The binder covers a largely hydrophobic patch on a BTB/POZ domain-containing protein from the NPAAA clade, where aromatic and aliphatic side chains from several helices meet neighbouring loops. The binder is a nanobody, numbered sequentially along its chain rather than by an antibody scheme. All structures and binding effects here are computed, and none has been measured.

Target: MDLGKVGTVVDWQALIKLVQWFYSDELPGPPSGCLWDNMDDQEKLFNLQPYVELYWLAEFWILENIQEACFNVIMSCLDSSWRLSIRIIKMAYNLSLWKLVDIAANLMAPSYRQLRDSGELEEFDDALVHLIYSASIQLN

Starting nanobody: QVQLQESGGGLVQAGGSLRLSCAASGNIDSNWPAGWYRQAPGKEREFVAGILGGGTFYADSVKGRFTISRDNAKNTVYLQMNSLKPEDTAVYYCAAAELTSPQRYWGQGTQVTVSS

Folding the sequences together gives this model.
Amino acid sequence: MDLGKVGTVVDWQALIKLVQWFYSDELPGPPSGCLWDNMDDQEKLFNLQPYVELYWLAEFWILENIQEACFNVIMSCLDSSWRLSIRIIKMAYNLSLWKLVDIAANLMAPSYRQLRDSGELEEFDDALVHLIYSASIQLN
Amino acid sequence: QVQLQESGGGLVQAGGSLRLSCAASGNIDSNWPAGWYRQAPGKEREFVAGILGGGTFYADSVKGRFTISRDNAKNTVYLQMNSLKPEDTAVYYCAAAELTSPQRYWGQGTQVTVSS
């Protein structure tokens, strides 16, 4: 079958990590060390996307341990490169992952004016822009 | 809109078997994530088994005894439960999620009671 059609929510990379979790109780991390630190945001997003998808599945299946493991990976990456929040918030919003949406919005909030003025929010749903705006006014 | 209906629960002696069915109304893509869950009295709902694409996944407490399967022609997901124990006594729920939206669907549950 076409590997690109395993599912629109969970791709083959996330399925591999899910299998590893069930076989070994381990969640493989993204690339580390100089490989991660030298990646641009698109490369980091590509490597982070399967953890967001697996977070969604873990929430659905009520698998708290793997959900927490995915959350920790996501948070570590967002702390190292907050601009990834711009891309992650769209993915989380489309998957109704409201905890991740709130966290990403709070990371973007200090830069709300810059993001608005640069046009980086133009393709966002109006409701999502409002969530980011609402987080920004809580800072002041 | 998708509705889920569980059936096949009941009273069974320890060591026995039951097969639960979760029939869905409406169109279900064969790639829909689905799962079986259970909730014993006074406990929180817990994962039992999941199916995604061709992969099946089980909680440690049921591995080797329970088997999840899917019949796409009937829009039905099954849970074959063998070697049942009193600890398996619970209300069993099925759930499904859509592949392209945040919608999640839960059944109303079916009681499984395993007597010693």
């Amino acid at each position: 079958m076409d590997l690109g059609k395993v599912g629109t929510v969970v791709d083959w990379q996330a399925l591999i990590k899910l299998v590893q979790w069930f076989y070994s109780d381990e969640l493989p991390g993204p690339p580390s060390g100089c490989l991660w630190d030298n990646m641009d945001d698109q490369e980091k997003l590509f490597n982070l996307q399967p953890y967001v998808e697996l977070y969604w599945l873990a929430e659905f299946w009520i698998l708290e341990n793997i959900q927490e493991a995915c959350f920790n990976v996501i948070m570590s990456c967002l702390d190292s490169s907050w601009r990834l929040s711009i891309r992650i918030i769209k993915m989380a919003y489309n998957l109704s992952l409201w905890k991740l949406v709130d966290i990403a919005a709070n990371l973007m909030a200090p830069s709300y004016r810059q993001l608005r003025d640069s046009g980086e929010l133009e393709e966002f749903d109006d409701a999502l822009v409002h969530l980011i705006y609402s987080a920004s006014i809580q800072l002041n | 809109q998708v509705q889920l209906q569980e059936s096949g629960g009941g009273l069974v002696q320890a060591g026995g078997s039951l097969r639960l069915s979760c029939a869905a109304s409406g169109n279900i893509d064969s790639n829909w994530p689905a799962g079986w869950y259970r909730q014993a009295p006074g406990k929180e709902r817990e994962f039992v088994a999941g199916i995604l694409g061709g992969g099946t996944f089980y909680a440690d407490s049921v591995k080797g005894r329970f088997t999840i399967s899917r019949d796409n022609a009937k829009n039905t997901v099954y849970l074959q439960m063998n070697s049942l124990k009193p600890e398996d006594t619970a209300v069993y729920y099925c759930a499904a999620a859509e592949l392209t939206s945040p919608q999640r669907y839960w059944g109303q549950g079916t009681q499984v009671t395993v007597s010693s």

At the outset, target F60 and W61 lie amid the nanobody's three CDR loops and framework residues Y37 and F47. Every mutation is in the nanobody, and each trial is compared with the incumbent, the best design so far.

The first trial, L52E in CDR2, gives a far poorer predicted binder. The leucine packs against target V10 and W61, whereas the glutamate variant cannot be placed with confidence. Burying a carboxylate among these nonpolar groups probably costs water interactions that nothing replaces.

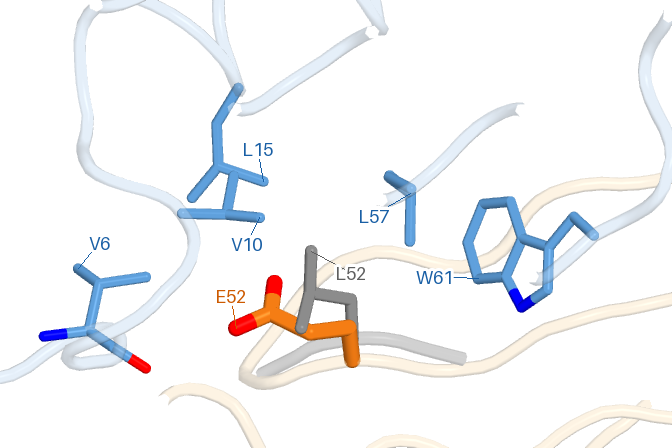
L52E on the earlier pose near target V10, L57 and W61, with the old side chain gray, the new one orange and target residues blue. Only one of the repeated predictions is pictured each time, with dashes for its possible hydrogen bonds; the text goes by what most predictions agree on, which may be fewer bonds.

With Y58I, also in CDR2, predicted affinity is much lower. The tyrosine only grazes target F22, yet no reliable pose emerges without it. So faint a contact does not explain the loss.

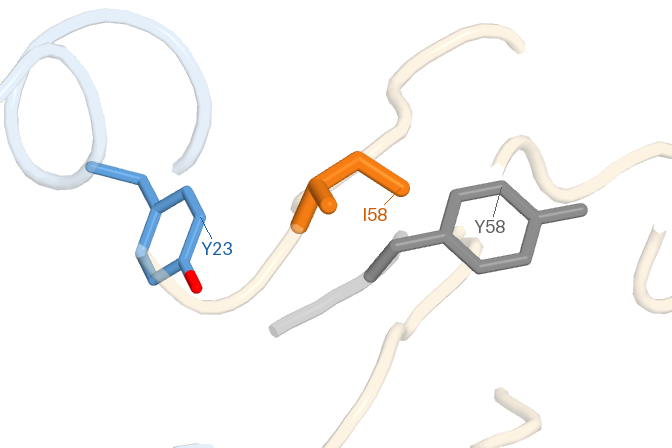
Y58I beside target Y23.

I51F makes the nanobody far less likely to bind, by the model. This CDR2 isoleucine just brushes target W61, and phenylalanine leaves the binding mode uncertain. The larger ring may disturb the nanobody's own packing beneath the loop.

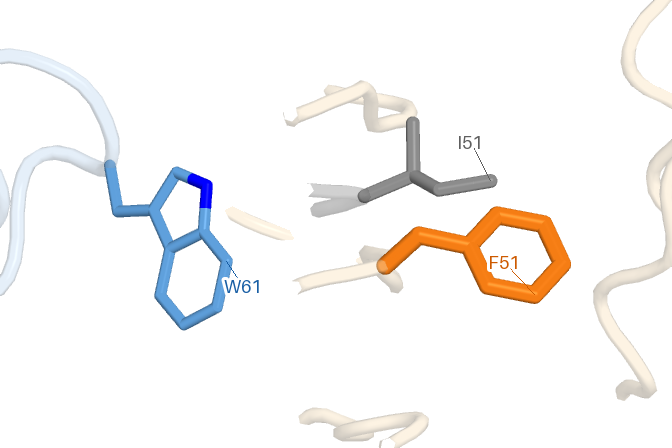
I51F near target W61.

Pairing F57N in CDR2 with P102Y in CDR3 is expected to hurt badly. F57 nestles among target L18, V19, F22 and W61, while P102 hardly reaches target L95 and S96. No dependable complex remains. Trading a well-packed ring for a small amide is the likelier cause, though the two effects are not separated.

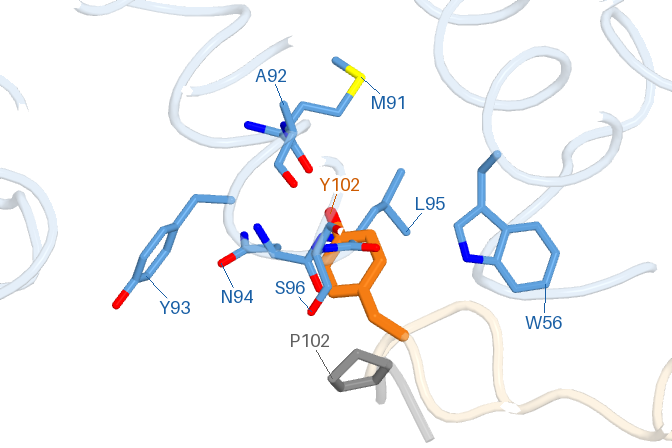
P102Y on the earlier pose, near target N94, L95 and S96.

Under F57P and A97G, the modelled interface deteriorates sharply. The F57 ring goes again, along with the CDR3 methyl group that sits against target W56 and F60, and the pose becomes unreliable. Proline constrains the backbone and glycine loosens it, so either could add a change of loop shape to the lost packing.

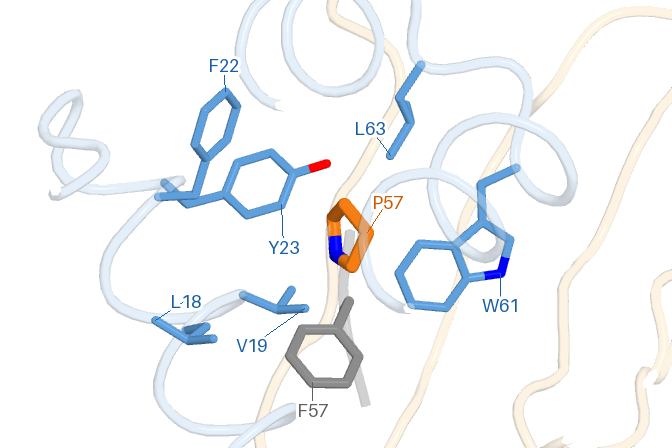
F57P among target L18, V19, F22 and W61.

A34M in CDR1 yields a better predicted binder and becomes the incumbent. Alanine and methionine make the same backbone hydrogen bond to target W61, so the contacts offer no explanation. Position 34 usually faces into a nanobody's core, where methionine might support the loop better.

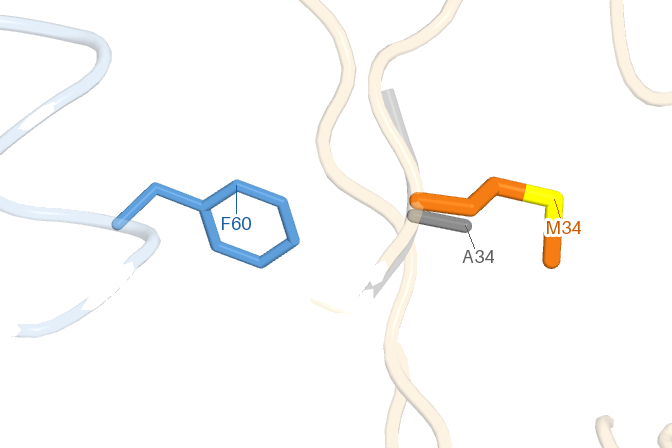
A34M near target F60.

Adding P33I in CDR1 and G53E in CDR2 raises predicted affinity, and both are carried forward with M34. The proline packs on target W56, L57 and F60; isoleucine keeps these and also reaches W61. E53 lightly touches target V9 and L15, where glycine had no steady partner, and nanobody N31 now rests on target V9. Fuller hydrophobic packing at 33 is a plausible reason, but the credit belongs to the pair.

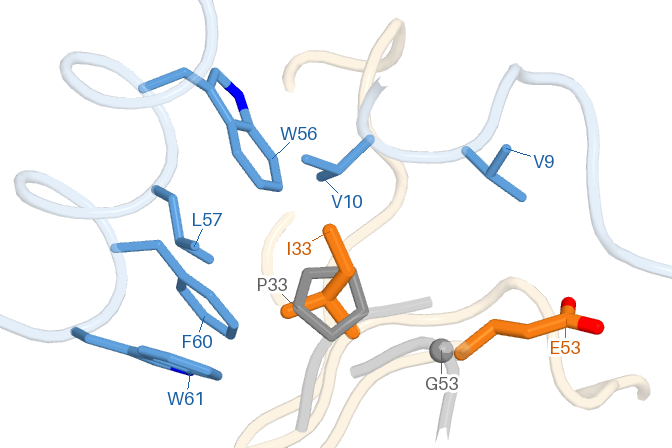
P33I and G53E with target V9, W56, L57, F60 and W61.

I33Y is a much poorer predicted binder than this incumbent. The isoleucine's fit against target W56, L57, F60 and W61 gives way to an unresolved pose. A site that accommodates proline and isoleucine seems too tight for a long, rigid phenol.

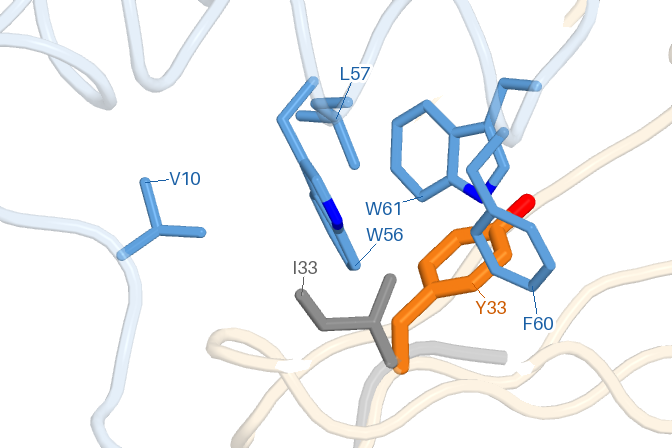
I33Y on the earlier pose, facing target W56, L57, F60 and W61.

G35L in CDR1 together with R104K in CDR3 lowers predicted affinity steeply. G35 skims target W61, while R104 forms a salt bridge with target E59 and lies against F60. The model finds no convincing placement for the variant. Leucine may crowd the tryptophan, or lysine, though still positive, may lack the reach and flat face of arginine.

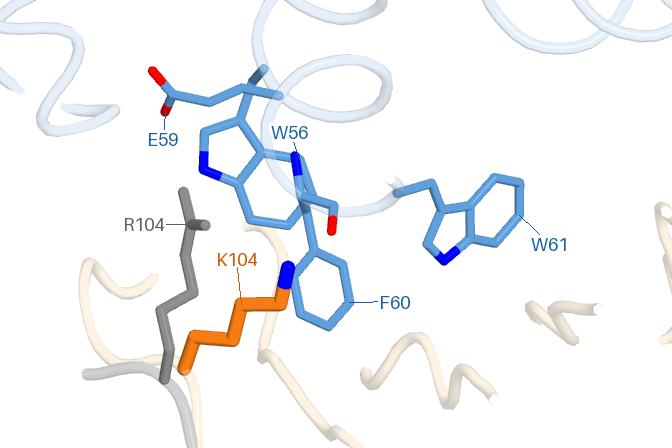
R104K on the earlier pose, beside target E59 and F60.

W32Y in CDR1 with I51V leaves predicted binding about the same, and the incumbent stays. Neither aromatic at 32 holds a steady target contact, and valine brushes target W61 as isoleucine does. Nanobody L52 loses its packing on target L57, and nanobody K63 its hydrogen bond to the target F22 backbone, at no evident net cost. Position 51 apparently accepts a smaller branched residue more readily than a ring.

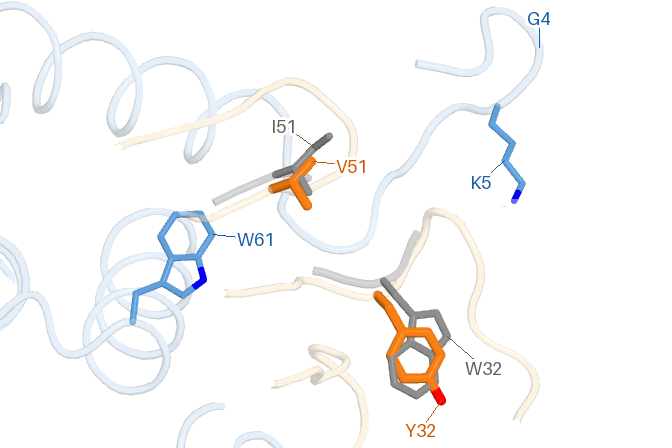
I51V and W32Y with target G4, K5 and W61.

The combination of D29E in CDR1 and R104H is far less likely to bind, by the model. Neither acid at 29 engages the target steadily. Histidine still packs on target F60 but loses the salt bridge to E59; the pose shifts, and nanobody N31 leaves target V9. Being shorter and mostly neutral, histidine is the stronger suspect, although it is not tested alone.

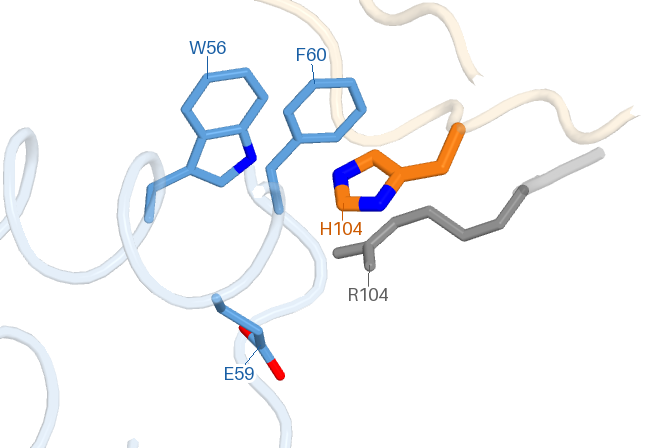
R104H beside target W56, E59 and F60.

L52V makes little difference to predicted affinity and is not kept. In the incumbent, leucine packs on target L57 and W61. Valine retains only W61, and nanobody I33 also slips off L57. Set beside L52E, this suggests that nonpolar character matters more here than length.

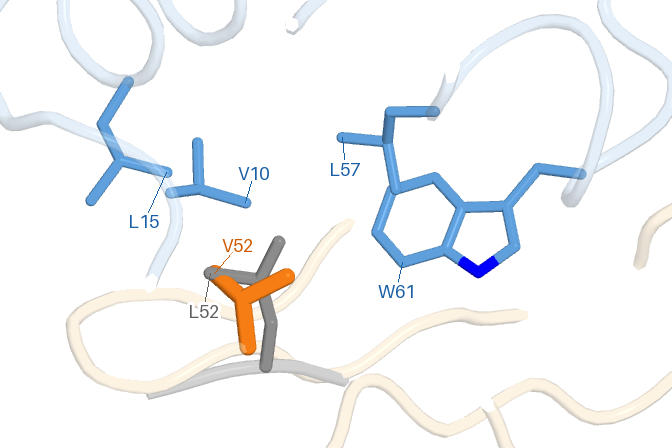
L52V near target V10, L57 and W61.

With E98Q and T100V in CDR3, the modelled interface is about as good as before, so neither is adopted. Glutamine grazes target W56 just as glutamate does. The threonine's faint contacts with target V6, G7, T8 and N94 become equally faint ones with N94 and L95. Neither the charge nor the hydroxyl seems essential at this edge.

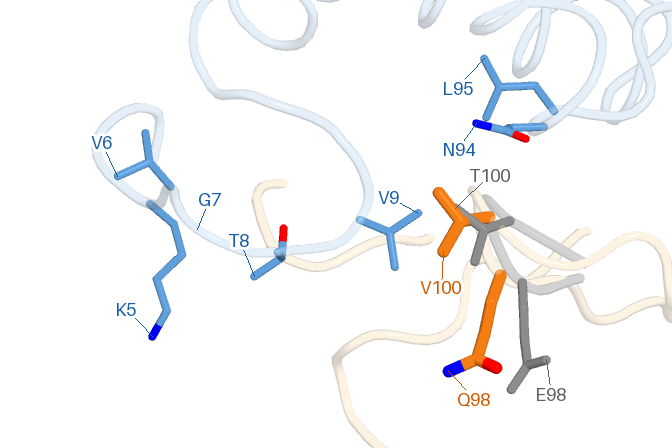
T100V and E98Q near target V6, G7, T8, N94 and L95.

G50S in CDR2 plus A95S in CDR3 is expected to hurt severely. G50 just meets target W61 and A95 packs on target F60; with both serines, the pose is no longer trustworthy. Each adds bulk and a hydroxyl beside an aromatic ring, and either could be responsible.

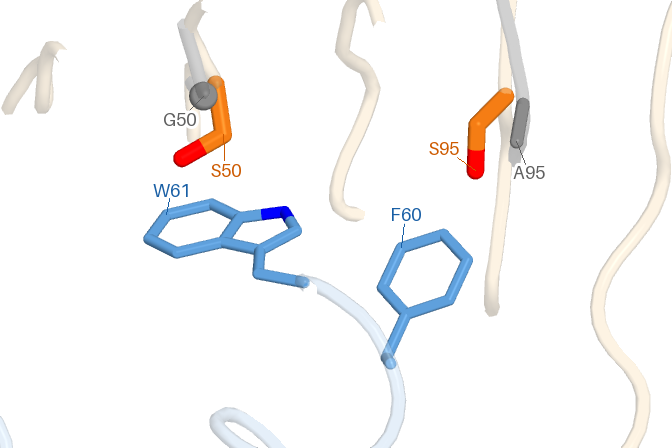
G50S and A95S on the earlier pose, against target F60 and W61.

Predicted binding is essentially unchanged by D29S, and the incumbent stands. Neither side chain has a lasting target contact. This tolerance fits the idea that R104H drove the earlier loss, though serine cannot vouch for glutamate.

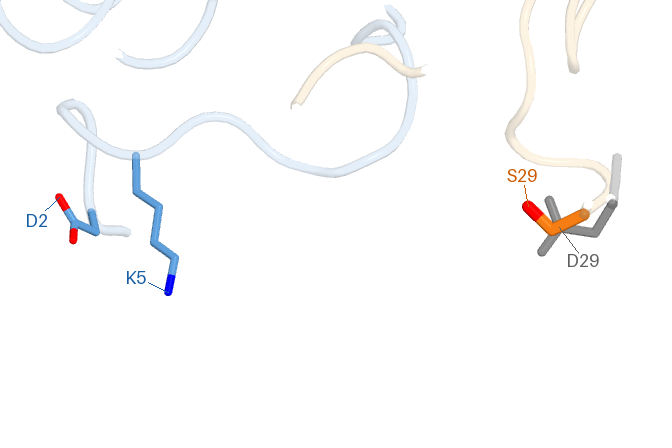
D29S with target D2 and K5.

A95I produces a far poorer predicted binder. Alanine sits against target F60, and with isoleucine the model cannot settle on a complex. Since the replacement is still hydrophobic, lack of room is the likely problem.

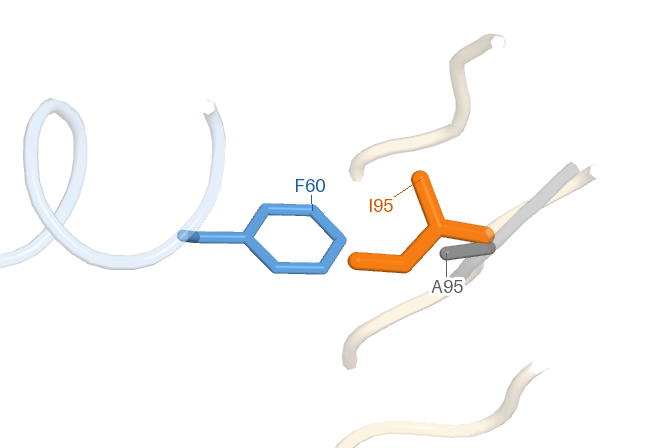
A95I on the earlier pose, against target F60.

The best design overall carries P33I, A34M and G53E. It is a far better predicted binder than the starting nanobody, and its interface is modelled with confidence.

Final nanobody: QVQLQESGGGLVQAGGSLRLSCAASGNIDSNWIMGWYRQAPGKEREFVAGILEGGTFYADSVKGRFTISRDNAKNTVYLQMNSLKPEDTAVYYCAAAELTSPQRYWGQGTQVTVSS

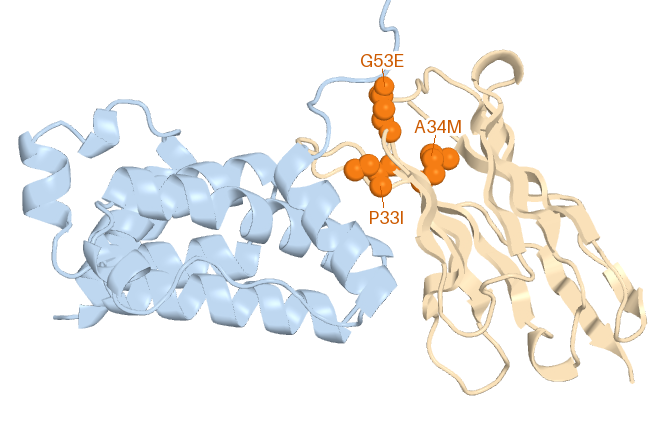
The final complex, with the target pale blue, the nanobody pale orange and the side chains that differ from the start as orange spheres.

The predictions favor a close, nonpolar fit around target W56, F60 and W61. On the nanobody, that means a medium aliphatic residue at 33, leucine or valine at 52, and alanine at 95. The best design also keeps F57 against target L18, V19 and F22, and small residues at 35, 50 and 97, although these are only changed in pairs. Methionine is preferred to alanine at 34 and tyrosine to isoleucine at 58, for reasons the contacts do not reveal.

Arginine is the favored choice at nanobody 104, where it serves both target E59 and F60. Nanobody Y37 hydrogen-bonds to the target F60 backbone, F47 covers target F22, W61 and L63, and L99 packs between target T8, V9, V10, W56 and L95; none of the three is varied. Nanobody positions 29, 32, 98 and 100 appear more forgiving. What the predictions disfavor is negative charge at 52, aromatic bulk at 33 or 51, and a large side chain at 95, where the target's ring seems to leave little space.